Mutating a minibinder against a Streptomyces regulatory protein

The target is a Streptomyces regulatory protein, or possibly one domain of it: MPLMRATHCPVAQPVLANAGLAGRRRNRQPRIESLAYSFTLPGEPHCAATARTAIRSALDVHGLAPYADLAVLAATELIGTAVKLTPDRELYLSLRYRMGALRLVLWDQHPRHTDPDDVSLCTERRRSALWLLAACVSDCGGEWGTSEAEPPQRGVKSWAVLPCRSPELGPGAQDRGRMRA

The starting design is a 92-residue minibinder: NKEEIISEFFDELKEIFSQEIKKNKKPLKPFIPIILEVYDILDKLDDEASVELFKKKLERVFKKHFGIFGSSGDSKRLKKVFEKFVERLLEA

Backbone model:
């Protein structure tokens, strides 16, 4: 069931001006569960440094500073690989907290391959380039992956799930990051 | 050019880390701060007044974390990679 607002803008209503009423008893610090940030980045080598700063700030604000080193390393590897393979094209980076884990998704504009052998070769080159991400994720009990976006979308989506505690072992032991992509 | 030299340097560093983590079965976590500090230094290379100041920053990082490499062989290899990188930067 889609949760869609009506297409009409409520210009006659205060924009979050009444947040004081809703927030009278709420914690002023952002909640961990509300951690959701997205960045459009240029496909240039320097954008990883900017992304690291932004991710550290977001994690600090949401009380997740102890996981910042791992998250910024994961983001740096994702961004760096995309910049090498598809230079000078905009990137989309998503950072979210869901199901007890930080979830990173990097979406680039890598061209789609039509020959299945080229798809396989490109995928294996990307997985090889991301070995350090794989090592980080494996060591902390997380998951990661990379695949072409589903048509009609273009590009490649690469993602990492970084548990903030123990790996999820309950009925939800499935990879949650892929569902968002 | 500088970007190519930096990229090749980091590839060589990652190969050393790969040897330690995959082949020598060392845990990854102690390497994370080193990798991040190196990234931060490399991001600022164009801002350094001289290659010598840049070299001192990298030497400080590796000295601070020297114990995680353990063997003198890995330390020698790392030193050679670092010296090659500095030499290439000076030639550029």

The site is mostly helical. It combines the target's nonpolar L70, V72, L73, W131, L132, A135 and C136 with acidic D69, E77 and D139 and basic R52, R56 and K84. The binder meets it with helix 1, helix 2 and the loop between them.

All structures and outcomes here come from computer prediction, and real binding may differ. Each trial makes one mutation in the working design, the best binder so far, and is compared with it.

1. What does Y39F do in helix 2? It scores below the working design. Tyrosine packs against target T76 and hydrogen-bonds to E77. Phenylalanine lies against T76 and R52 but has no hydroxyl for that bond, and binder D40 also loses its salt bridge to target R52. These polar losses probably explain the drop, and Y39 stays.

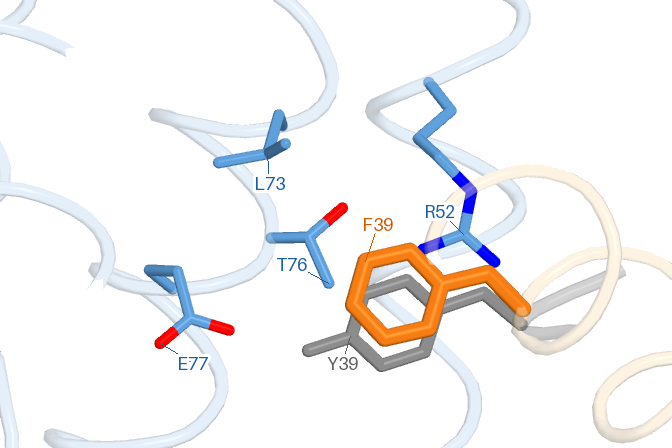
Y39F near target R52, T76 and E77, with the old side chain gray, the new one orange and target residues blue. These views use one predicted model apiece and draw its polar contacts as dashes; some don't hold up in repeat predictions, and the text doesn't count them.

2. How does L28I fare in the loop? It scores about level, so leucine remains. Isoleucine keeps leucine's contacts with target A135, C136 and D139 and adds L132, while binder I32 reaches target C136. Either aliphatic shape seems to suit this largely nonpolar patch.

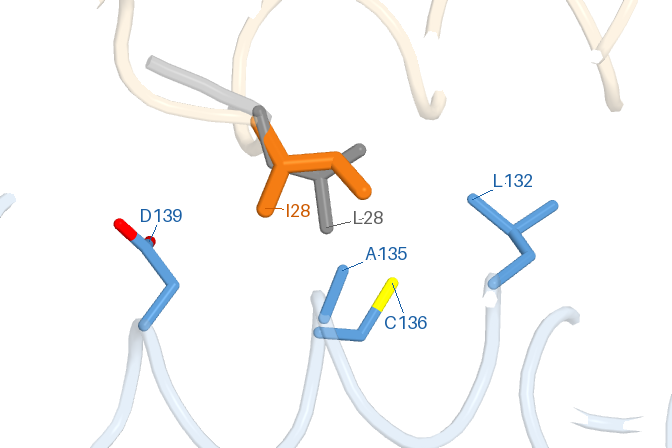
L28I beside target L132, A135, C136 and D139.

3. What follows from K29D in helix 2? The mutant scores lower and is dropped. Lysine only grazes target D139, but aspartate puts a negative charge close to that acid. Repulsion is the likely cost.

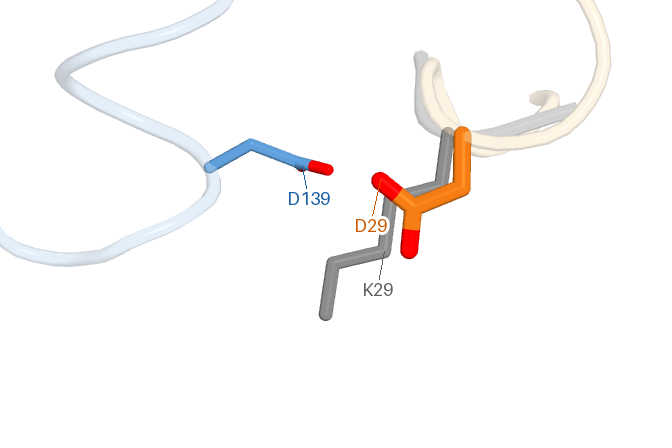
K29D beside target D139.

4. What about L36N, further along helix 2? It scores above the working design and is carried forward. Leucine rests on target D69, V72 and L73, whereas asparagine hydrogen-bonds to the backbone of D69. Binder I32 gains target L70, although binder K22 and I35 lose target W131 and L132, respectively. A well-placed hydrogen bond appears to be worth more here than leucine's packing.

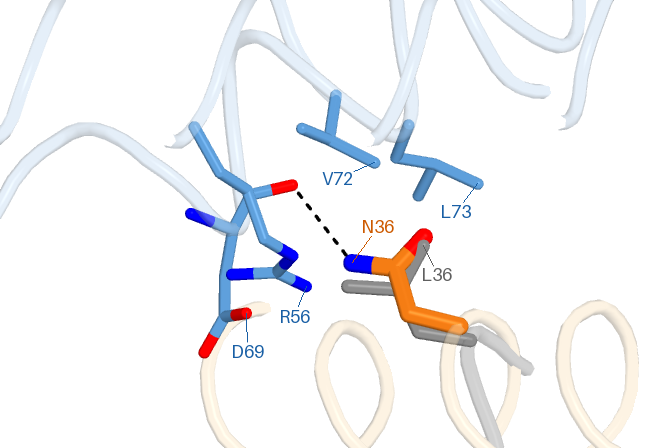
L36N among target R56, D69, V72 and L73.

5. Where does K14Y in helix 1 leave the design? It scores far below, and K14 stays. Lysine forms a salt bridge with target E77 and packs against W131 and L132. Tyrosine retains only W131, suggesting that a ring cannot replace a long chain with a charged tip.

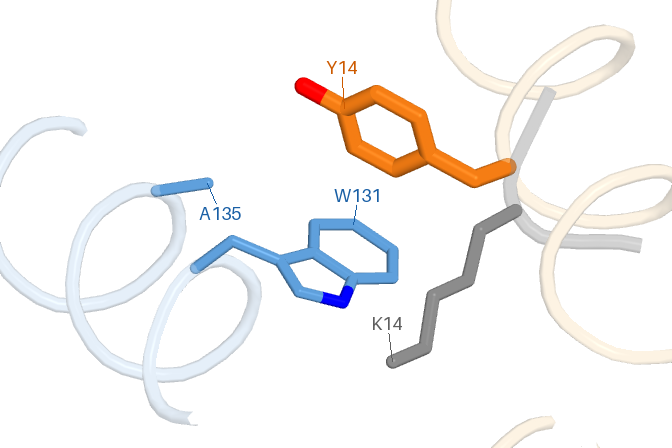
K14Y near target W131 and A135, with the old binder laid onto the new pose.

6. How does the loop respond to L28F? The design scores lower, so leucine is kept. Phenylalanine trades target A135 for L132, holds C136 and D139, and adds a backbone hydrogen bond to D139. Binder Y39, however, slips off target R52. The bulkier ring may disturb the wider fit.

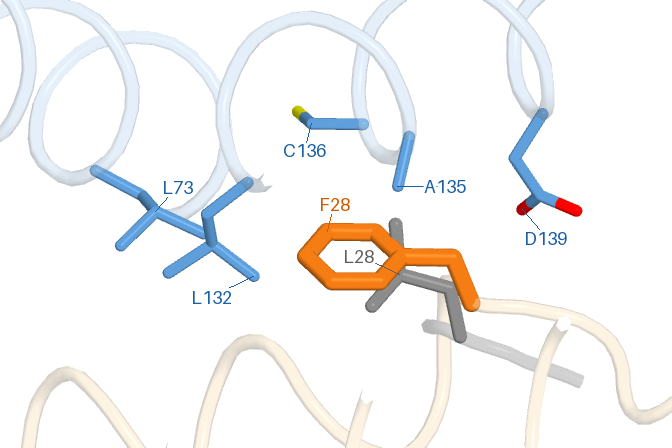
L28F near target L132, A135, C136 and D139.

7. What does L28I do now that the binder carries N36? It again scores level and is not adopted. Isoleucine touches target C136 and D139 but misses A135, while binder I35 regains target L132. The small shifts seem to balance.

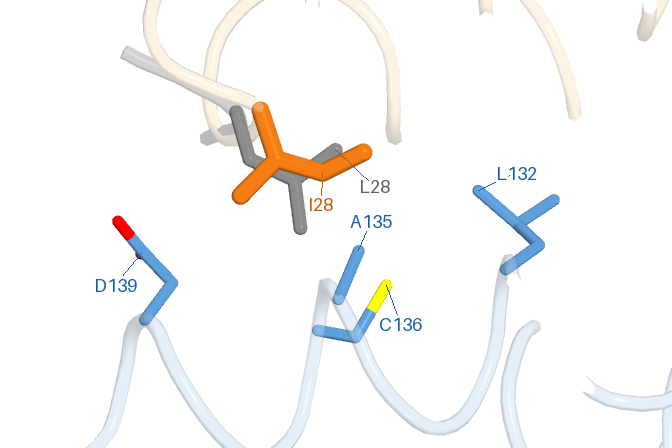
L28I in the N36 design, beside target L132, A135, C136 and D139.

8. What happens with N36S? It scores below the working design, which keeps asparagine. Serine replaces the bond to the target's D69 backbone with hydrogen bonds to R56 and D69. Meanwhile, binder K14 loses target W131, and the links from binder Y39 and D40 to target E77 and R52 break. Polarity alone seems insufficient; asparagine's reach may preserve the neighboring contacts.

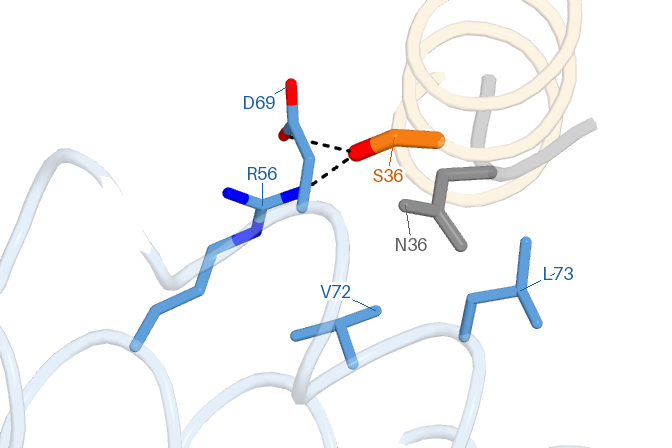
N36S near target R56, D69, V72 and L73.

9. How does K14I compare? It scores lower and is set aside. Like tyrosine, isoleucine keeps target W131 but gives up L132 and the E77 salt bridge. Both substitutions also cost binder Y39 its contact with target R52. Together they suggest that lysine's charge and length help seat the binder.

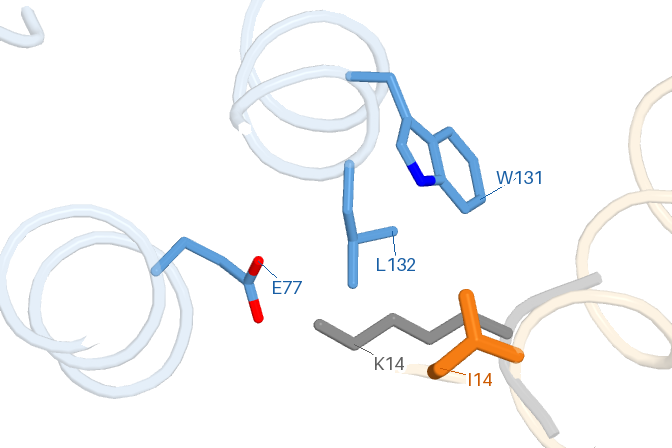
K14I near target E77, W131 and L132.

10. What comes of S18P in helix 1? It scores far below, so serine remains. Serine sits against target W131, while proline makes no lasting contact. The binder shifts, and its K14 leaves target L132. Proline lacks the backbone NH that a helix needs, so distortion is a plausible cause, which new backbone bonds from binder L28 and K29 to target D139 do not offset.

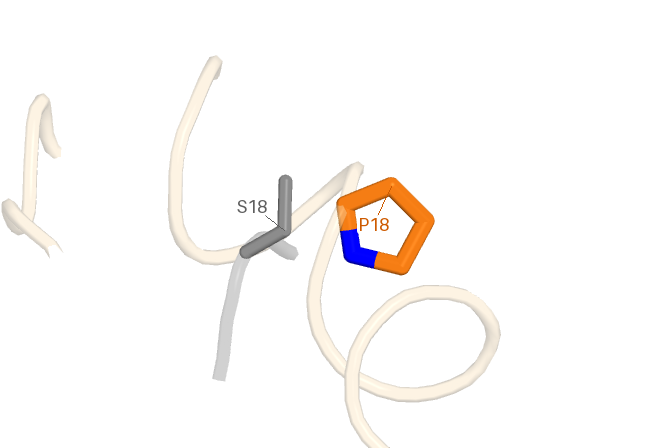
S18P, with the old binder laid onto the new pose.

11. What is the effect of L28K? This mutant scores far below the working design and is discarded. Lysine might have paired with target D139, but it loses leucine's hold on A135, C136 and D139 and finds no stable partner. Binder Y39 and D40 also lose their polar links to target E77 and R52. The loop probably needs a nonpolar anchor.

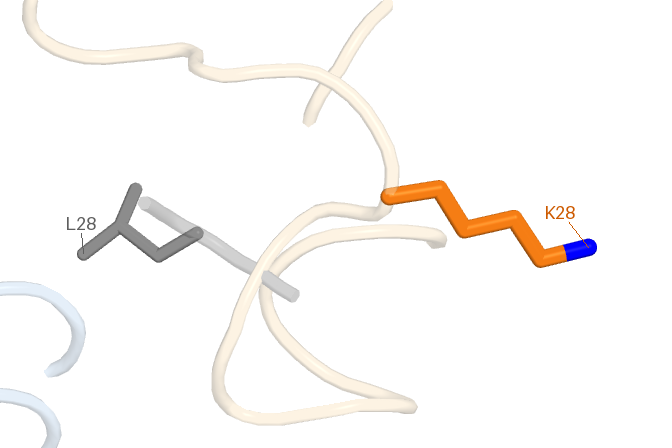
L28K, with the old binder laid onto the new pose.

12. What does I35Y bring to helix 2? It scores above the working design and replaces it. Isoleucine touches only target L73. Tyrosine spreads across L73, T76, E77 and L132 and hydrogen-bonds to E77, while binder Y39 gives up its own bond to that acid. Binder N36 gains hydrogen bonds to target R52, although binder D43 loses its salt bridge there. The likely advantage is a ring that covers nonpolar surface while its hydroxyl satisfies a nearby charge.

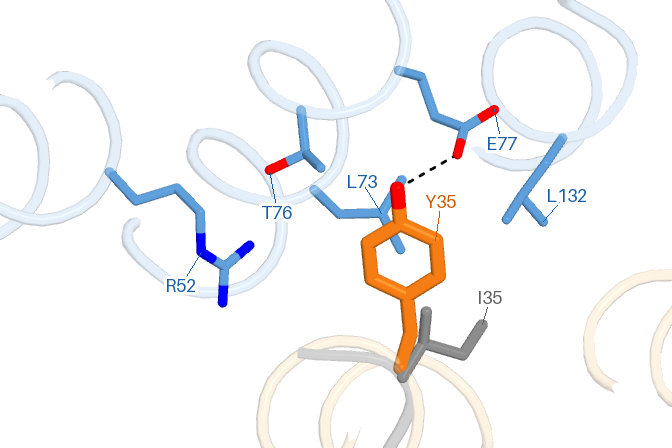
I35Y among target L73, T76, E77 and L132.

13. How does E3G fare near the start of helix 1? It scores about the same, and E3 stays. Glutamate leans on target P45, and glycine gives up that contact, which appears to contribute little.

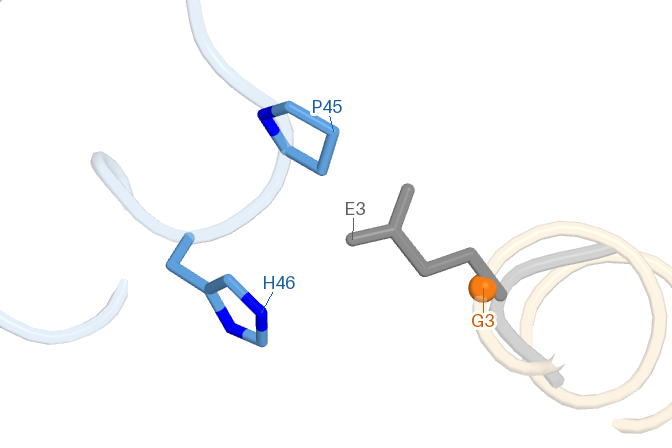
E3G near target P45 and H46.

14. What results from G70E in a binder loop? The design scores lower, so glycine is retained. Neither residue has a steady contact with the target. Elsewhere, binder D43 swaps a hydrogen bond to target H46 for a salt bridge to R52, and binder I32 and Y39 lose target L70 and A49. Glycine's flexibility may matter, but the contacts do not settle the cause.

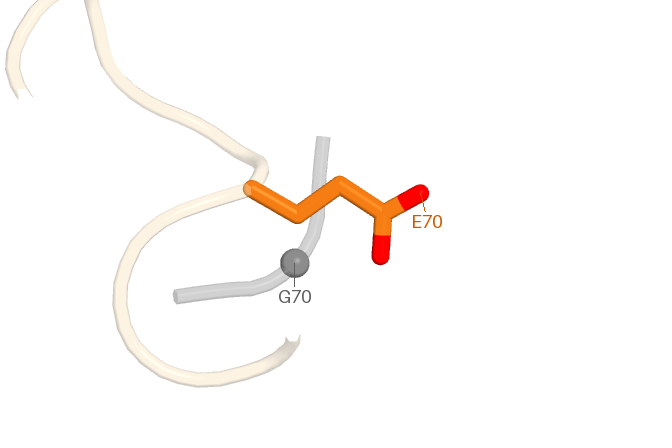
G70E, with no target residue close enough to draw.

15. And F62R in helix 3? It scores level and is not kept. Neither side chain engages the target. Binder D43 loses its hydrogen bond to target H46, at no evident cost.

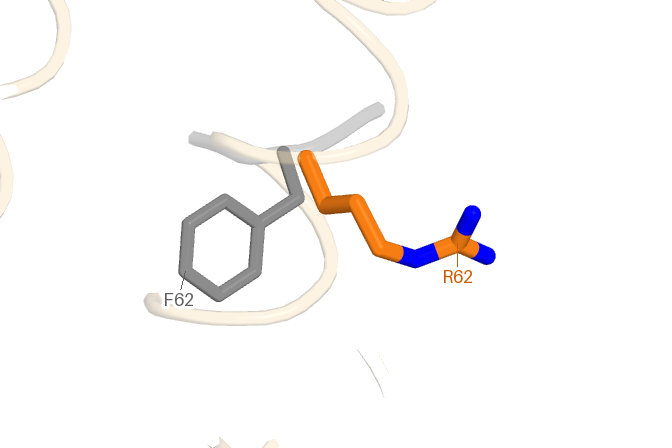
F62R, with no target residue close enough to draw.

16. What does P27L do, next to L28? It scores below the working design, and proline stays. Neither residue holds the target directly, but binder N36 loses its hydrogen bonds to target R52, and binder Y39 leaves target A49. New contacts elsewhere do not compensate. Proline may stiffen the loop and so help position helix 2.

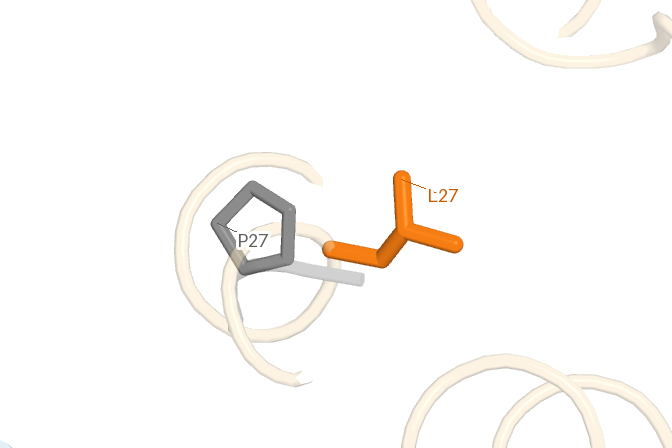
P27L, with no target residue close enough to draw.

The best design overall carries L36N and I35Y. It scores far above the start, and its interface is predicted with confidence: NKEEIISEFFDELKEIFSQEIKKNKKPLKPFIPIYNEVYDILDKLDDEASVELFKKKLERVFKKHFGIFGSSGDSKRLKKVFEKFVERLLEA

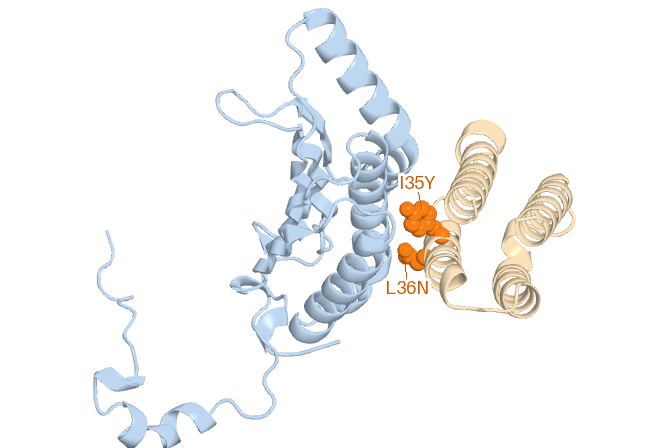
The final complex, with the target pale blue, the binder pale orange and the side chains that differ from the start as orange spheres.

What does this target want? The predictions favor an aliphatic leucine or isoleucine at binder position 28, against target C136 and D139, and tyrosine at 35, covering target L73, T76 and L132 and bonding to E77. They favor asparagine at binder 36, between target R52 and the D69 backbone, and lysine at 14, paired with target E77. At binder 39, tyrosine is preferred to phenylalanine, though that comparison precedes I35Y. Binder I32 adds packing around target L70 and L73, and binder D11 and D40 pair with target K84 and R52, but these positions remain untested.

In the binder, the predictions argue against an acid at 29, lysine or phenylalanine at 28, serine at 36, uncharged replacements at 14 and proline at 18. They also favor keeping P27 and G70, even though neither has a steady contact with the target.